# Substitutions in an antibody Fv against an archaeal methyltransferase domain protein

The target was an archaeal methylated-DNA-[protein]-cysteine S-methyltransferase DNA binding domain-containing protein.

Target sequence: MKHKTQFERDVLVATYRIPKGKLSTYKRIAMKIGRPKAYRAVANALHKNPLWPIIPCHRVVSSDGSFSGPKKGANARRNSLEKEGIPIIDGKAKITSQTLF

Starting Fv, numbered sequentially along each chain: VH: QVQLVQSGAEVKKPGASVKVSCKGSGYDFEFHDMHWVRQAPGQRLEWIGEIEVLVGEAYYNQKFKGRVTLTVDISASTAYMELSSLRSEDTAVYYCAREYLDSDPETNSLVWGQGTLVTVSS VL: DVVMTQSPLSLPVTPGEPASISCRSSQSLVDYSGYNSLNWYLQKPGQSPQLLIYGASNRASGVPDRFSGSGSGTDFTLKISRVEAEDVGVYYCMQAVQIPLTFGQGTKVEIK

Co-folded model of the target and the binder:
Amino acid sequence: MKHKTQFERDVLVATYRIPKGKLSTYKRIAMKIGRPKAYRAVANALHKNPLWPIIPCHRVVSSDGSFSGPKKGANARRNSLEKEGIPIIDGKAKITSQTLF
Amino acid sequence: QVQLVQSGAEVKKPGASVKVSCKGSGYDFEFHDMHWVRQAPGQRLEWIGEIEVLVGEAYYNQKFKGRVTLTVDISASTAYMELSSLRSEDTAVYYCAREYLDSDPETNSLVWGQGTLVTVSS
Amino acid sequence: DVVMTQSPLSLPVTPGEPASISCRSSQSLVDYSGYNSLNWYLQKPGQSPQLLIYGASNRASGVPDRFSGSGSGTDFTLKISRVEAEDVGVYYCMQAVQIPLTFGQGTKVEIK
């Protein structure tokens, strides 16, 4: 936390606000923090998140619902999101306009 | 394979409107933003705007503010760009372009349709 | 808006010789991860633009390895190690750091 950049803090704060039962995407987080094309940097910041599950990085997925990053972490995030009520179909989170935050 | 097929060439008079369509196939249409870019003769490629297909939310280049509307019909896998109050300077080839996913290595990159010539003449 | 400046604007080449195209941006294109959101596109005669290079240096699928990209921050280069007849067309750099997306003027490569 001491050595997080302002960008990384903004990503974590925006992610903190995602309610249980909702999800967002790296693209939408980038837009919410005023950096609308910084998708890769958002993903990197979330993969370094030291405060899971308080900062619910498992609620942020790719725009097609896929889970990025190393397999073990991706599987853990998928399982956590499924437990919160988001359907998982063919290994991807189901994104709808009603669940998208 | 990814294909973006645009509607045919249009000839318009100044003051009219044009609506160009772009049908996507070979990918999950709703998950990829659609961009619109134009190229007037002898000019740079010029970004018009983009639409988040799933939610229908559009973002515009301020240069076109008030004259351009981007829409989608997900059930038809088709995006639309409407440009109103046409001027001779709007004569250009108009491209739709699909963005790669935010998690793809090619993120922020575009796959382009074949282009639609819009000619505005009096 | 981020201004993109290419040079040269016209590049006549002899087949088999190298070619080099410069692109300069008015602002840094680097994000926090060190990624340069700089793309190169080729528009062959009568065609739409095709992606050649993404992230300043990564070749897109199907792009021959005679194409290479380099640079970081504000200065970028596309190199063609040995120009072939099918490489003729207009080359564009594009920044994707912010909207509006902006393009260089284009560099017309043609056989002399």

All structures and binding changes described here were computed predictions, not measurements.

1. The first round combined VH D102Q with VL A96E. In the starting parent, VH D102 hydrogen-bonded to the backbone of target K27 and S63 and to the S63 side chain, and lay against target Y39 and S62. VL A96 only grazed target K37. In terms of predicted binding, the pair made the Fv far inferior to the parent. No reliable complex emerged. The longer, neutral glutamine may have fitted the aspartate's site poorly, although the two effects could not be separated.

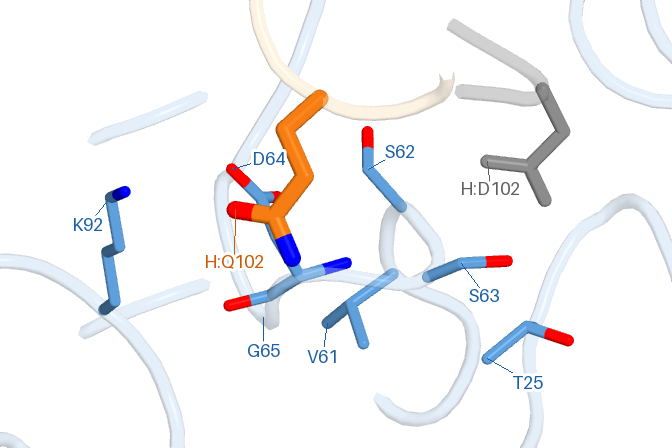
VH D102Q laid onto the parent's pose, with the old side chain gray, the new one orange, and target residues, including S62, S63 and D64, blue. Dashes in these pictures mark polar contacts in a single prediction; the text counts only contacts that most of the models share.

2. VH L101Y replaced a leucine that rested against target S63 and D64. The substitution appeared to impair modelled binding, and the parent was retained. The variant could not be placed with confidence, but a bulky phenol ring may have been hard to accommodate against this target loop.

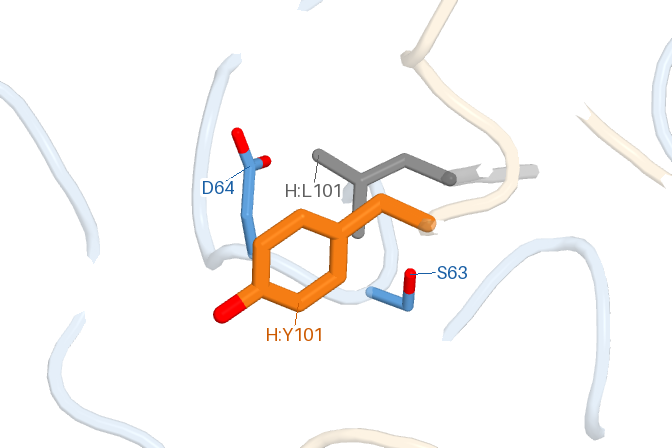
VH L101Y beside target S63 and D64.

3. VH E99V and VH N108Q were made together. E99 formed salt bridges with target K27 and K37 and a hydrogen bond to target Y39. N108 hydrogen-bonded to the target K37 backbone, and both residues leaned on Y39. Following these substitutions, the complex was predicted to be much less stable, and its geometry was uncertain. Valine could supply neither the charge nor the hydrogen bond of glutamate, a plausible cost, though lengthening the amide at 108 may also have mattered.

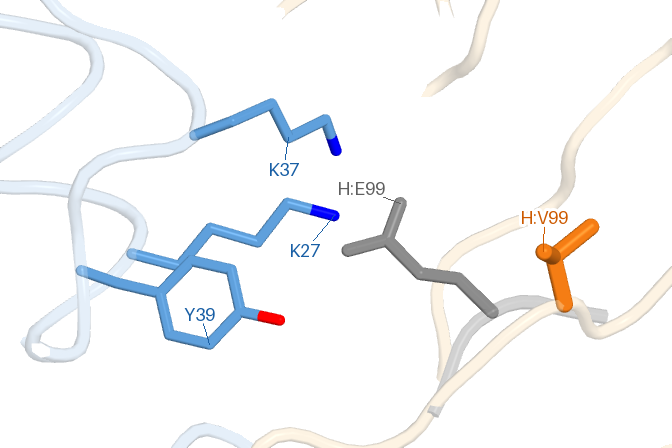
VH E99V with target K27, K37 and Y39.

4. VH D102T changed only the aspartate that bonded to target K27 and S63. In comparison to the parent, the variant showed a large loss of predicted affinity. It had no dependable binding orientation. Backbone NH groups are good partners for a carboxylate, and a neutral, β-branched threonine probably could not reproduce that hydrogen bonding.

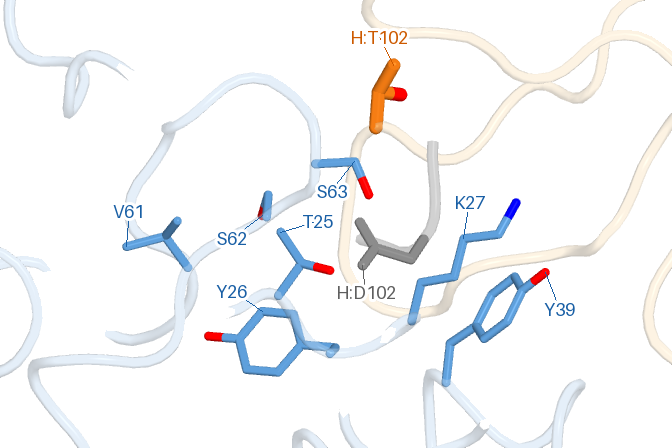
VH D102T laid onto the parent's pose, near target Y26, K27, Y39, S62 and S63.

5. VL S33T was paired with VL S37L. S33 brushed target R40 and N44, whereas S37 had no consistent target contact. In terms of binding the target, the pair was predicted to make the Fv superior to the parent, and both substitutions were carried forward. T33 settled against target N44, and L37 just reached target K37. Nearby, VL Y32 gained contacts with target E8 and A41 and a hydrogen bond to N44, while the VH P105 backbone lost its hydrogen bond to target R40. The added nonpolar bulk may have seated CDR-L1 better on the target helices, but neither substitution could be credited alone.

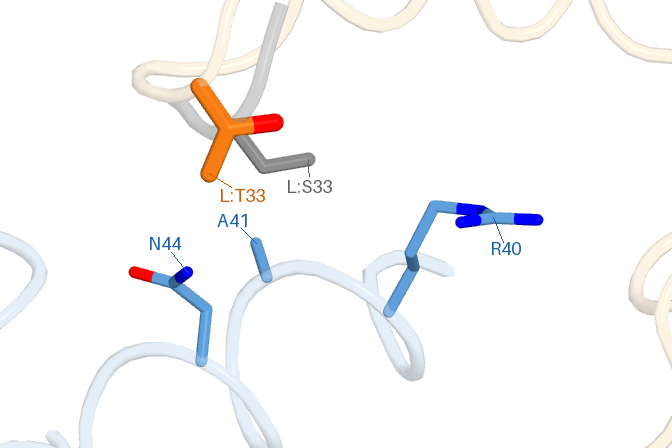
VL S33T beside target R40, A41 and N44.

6. VH F31I and VH Y59A replaced aromatic residues that touched target D64 and M31, respectively, in the new parent. Together they appeared to impair computed binding severely. The variant found no convincing position on the target. Loss of the broad ring surfaces was a likely cause, with the share of each unknown.

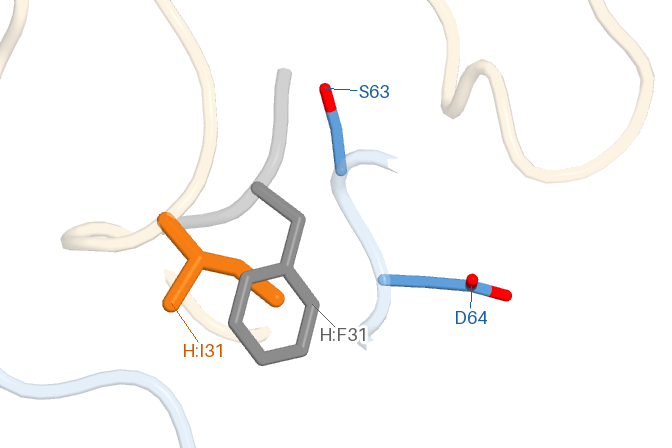
VH F31I beside target S63 and D64.

7. VH F31N was combined with VL D31Y. The phenylalanine lay against target D64, and the aspartate against target A41. Following the pair, the modelled complex was far less stable, and new contacts could not be assigned. Asparagine offered less packing surface, while tyrosine put a large ring in place of a negative charge near target R40. Either change could have been responsible.

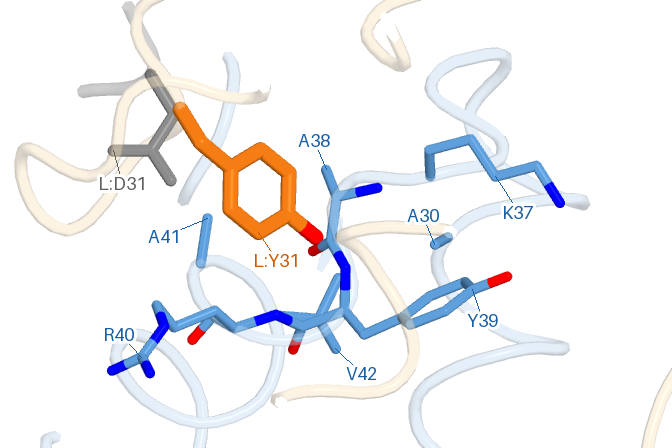
VL D31Y laid onto the parent's pose, near target K37, Y39, R40 and A41.

8. VH P105Q altered a CDR-H3 proline that no longer made any persistent contact with the target. In comparison to the parent, the variant showed a steep drop in predicted affinity. Its placement was unreliable, and direct contacts did not explain the result. Because proline restricts the backbone, it may have held the loop in the shape needed by VH D102 and its neighbours.

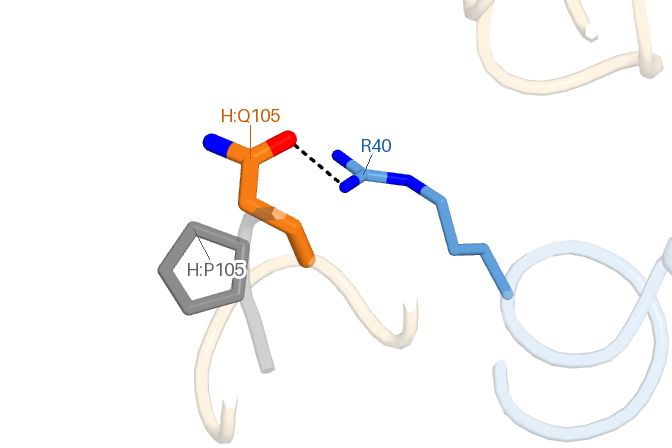
VH P105Q near target R40.

9. VH E99N replaced the glutamate that formed a salt bridge with target K37 and both touched and hydrogen-bonded to target Y39. In terms of expected binding, this substitution alone left the Fv far inferior to the parent. No well-defined complex resulted. Asparagine, like the valine of round 3, was shorter and uncharged, which suggested that this site needed glutamate's charge, its reach, or both.

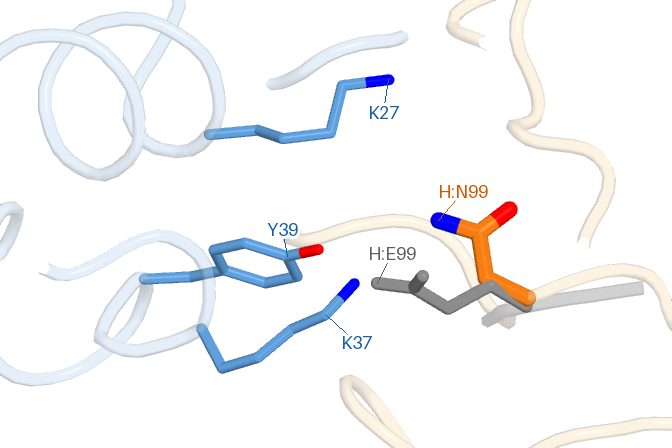
VH E99N with target K27, K37 and Y39.

10. VH P105W was introduced with VH N108Q. The proline lacked a lasting target contact, while the asparagine bonded to the target K37 backbone and lay against target Y39. The pair appeared to weaken predicted binding greatly, leaving the orientation of the Fv in doubt. Loss of proline's rigidity may have sufficed, given round 8. The cost of N108Q, again accompanied by another substitution, remained unknown.

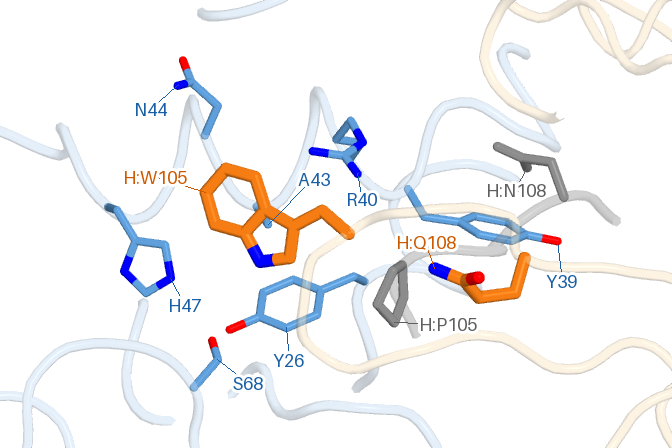
VH P105W and VH N108Q laid onto the parent's pose, near target Y26, Y39, R40 and N44.

11. VH F31Y accompanied VH D102L. F31 touched target D64, and D102 now hydrogen-bonded to the backbone of target Y26, K27 and S63, as well as to the S63 side chain. Following these substitutions, the computed complex was less stable. Y31 preserved the D64 contact. L102 rested against target Y26, Y39 and R40 without the aspartate's hydrogen bonds, and VH E57 gained a salt bridge to target R28. The new contacts probably failed to repay the lost polar network, although a cost from Y31 could not be excluded.

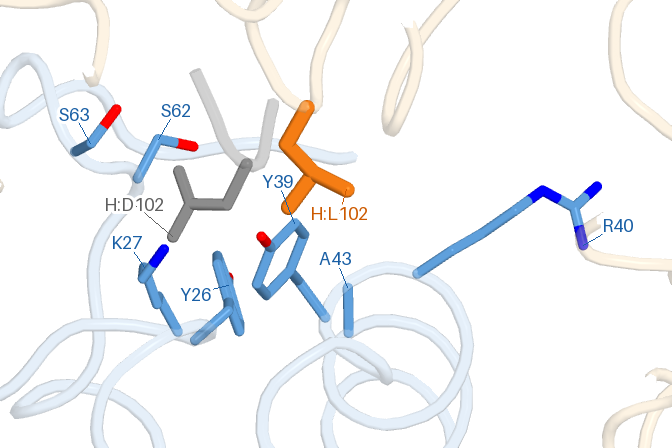
VH D102L among target Y26, K27, Y39, R40, S62 and S63.

12. VH L101I and VL Y35N changed residues that lay against target D64 and R40, respectively. In comparison to the parent, the Fv carrying both showed a large loss of computed affinity. No trustworthy arrangement was obtained. Aromatic rings pack well against arginine, so losing the tyrosine may have been costly, and isoleucine's β-branch may also have disturbed CDR-H3.

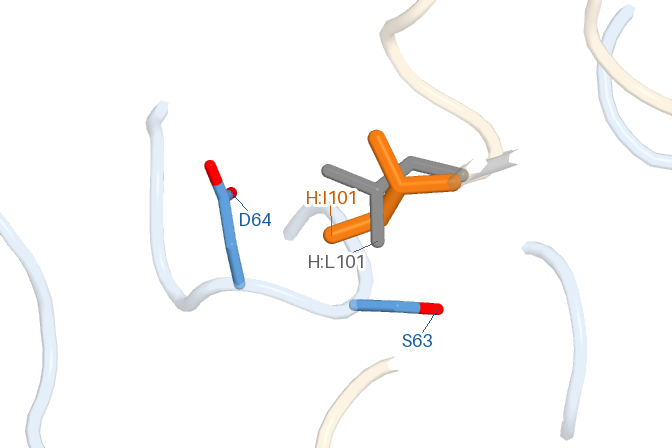
VH L101I beside target S63 and D64.

13. VL A96N enlarged the alanine that lightly touched target K37. In terms of predicted binding, it made the Fv inferior to the parent. N96 made fuller contact with K37, but VH E99 lost its packing against target Y39. A larger polar residue here may have unsettled the interactions around the lysine, a reading compatible with A96E in round 1.

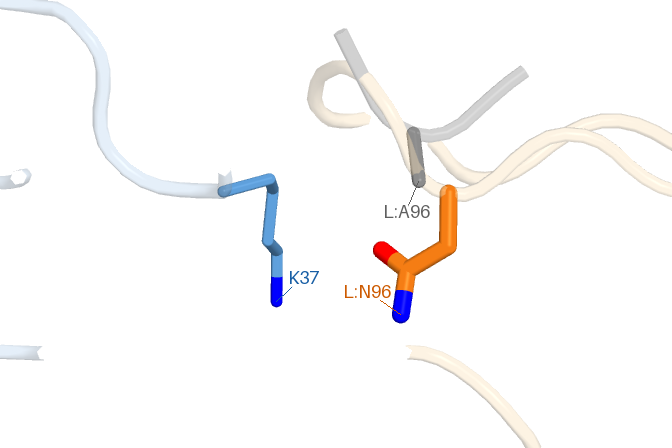
VL A96N beside target K37.

14. VL I99W replaced a CDR-L3 isoleucine that scarcely reached target P36. The substitution appeared to improve modelled binding, and the variant became the parent. W99 spread across target M31, P36 and K37. The broad indole probably covered a nonpolar patch, formed by methionine, proline and the lysine's hydrocarbon stem, that isoleucine had been too small to span.

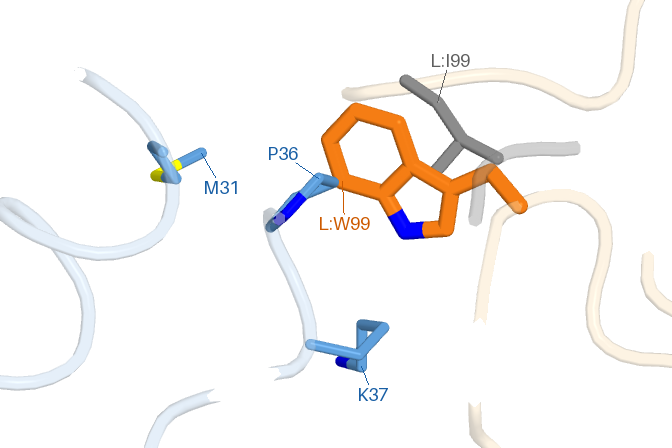
VL I99W with target M31, P36 and K37.

15. VH V53I and VH V55I each added a carbon in CDR-H2. V53 had no regular target contact, and V55 grazed target L100. Following the pair, the complex was predicted to be more stable, and both were kept. I53 still made no sustained contact, and I55 only brushed target R28 and L100. Meanwhile, VH E52 exchanged its salt bridge with target R28 for packing against target K27. These contacts did not clearly explain the gain, which may have reflected a small adjustment of the loop.

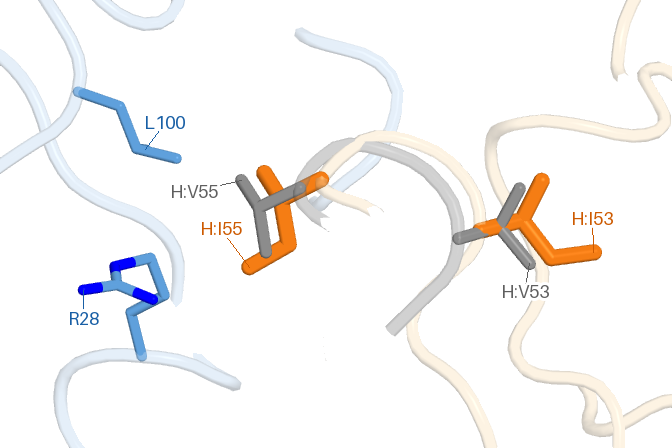
VH V53I and VH V55I with target R28 and L100.

16. VH E50Y was combined with VH D102N. E50 formed a salt bridge with target K37, and D102 held its hydrogen bonds to target Y26, K27 and S63. In comparison to the parent, the variant showed a large loss of predicted affinity, and its mode of binding was unresolved. Asparagine preserved aspartate's size but exchanged an acceptor oxygen for a donor group. Removing two negative charges near target lysines was a likely cause, though the tyrosine's bulk may also have contributed.

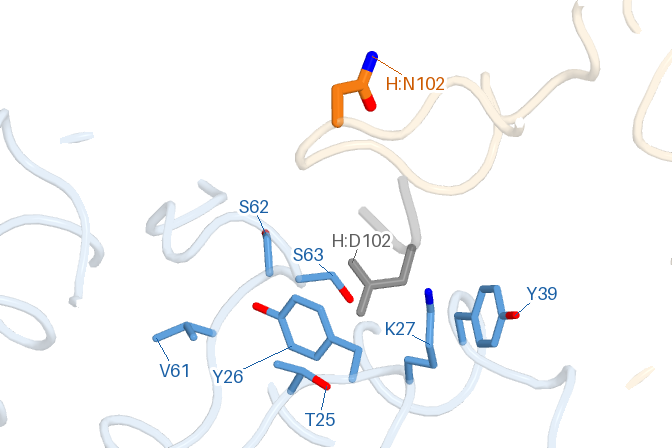
VH D102N laid onto the parent's pose, near target Y26, K27, Y39, S62 and S63.

The best design was the product of round 15, carrying VH V53I and V55I with VL S33T, S37L and I99W. Its interface was confidently modelled, and its predicted binding was far better than that of the starting Fv.

Final sequence: VH: QVQLVQSGAEVKKPGASVKVSCKGSGYDFEFHDMHWVRQAPGQRLEWIGEIEILIGEAYYNQKFKGRVTLTVDISASTAYMELSSLRSEDTAVYYCAREYLDSDPETNSLVWGQGTLVTVSS VL: DVVMTQSPLSLPVTPGEPASISCRSSQSLVDYTGYNLLNWYLQKPGQSPQLLIYGASNRASGVPDRFSGSGSGTDFTLKISRVEAEDVGVYYCMQAVQWPLTFGQGTKVEIK

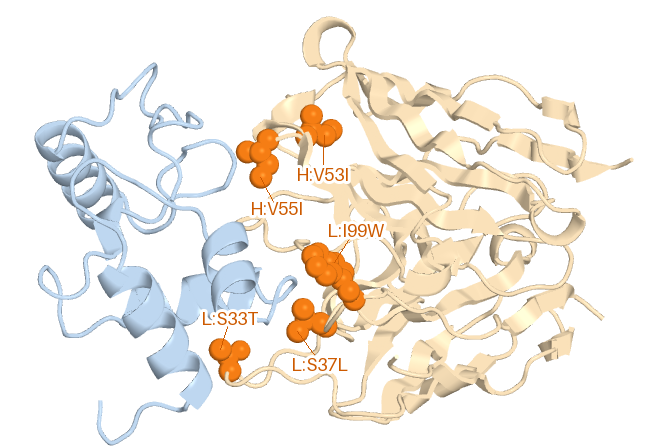
The final complex, with the target pale blue, the Fv pale orange, and side chains that differ from the start as orange spheres.

The predictions favored an acidic centre facing target K27 and K37. VH D33 paired with K27, VH E50 and E99 paired with K37, and VH D102 hydrogen-bonded to the target backbone at Y26, K27 and S63. Single substitutions supported keeping glutamate at VH 99, leucine at VH 101, aspartate at VH 102 and proline at VH 105, even though the proline had no steady contact.

Around this centre, the predictions favored aromatic and modestly enlarged side chains. The clearest case was tryptophan at VL 99, over target M31, P36 and K37. VL Y32 and T33 engaged the helical surface around target N44, although T33 with VL L37, like VH I53 with I55, was supported only as a pair. The rings of VH F31, VH Y59 and VL Y35 seemed worth retaining, again on evidence from paired substitutions. The predictions disfavored neutralizing the central carboxylates, replacing the CDR-H3 proline, and putting a larger polar residue at VL 96.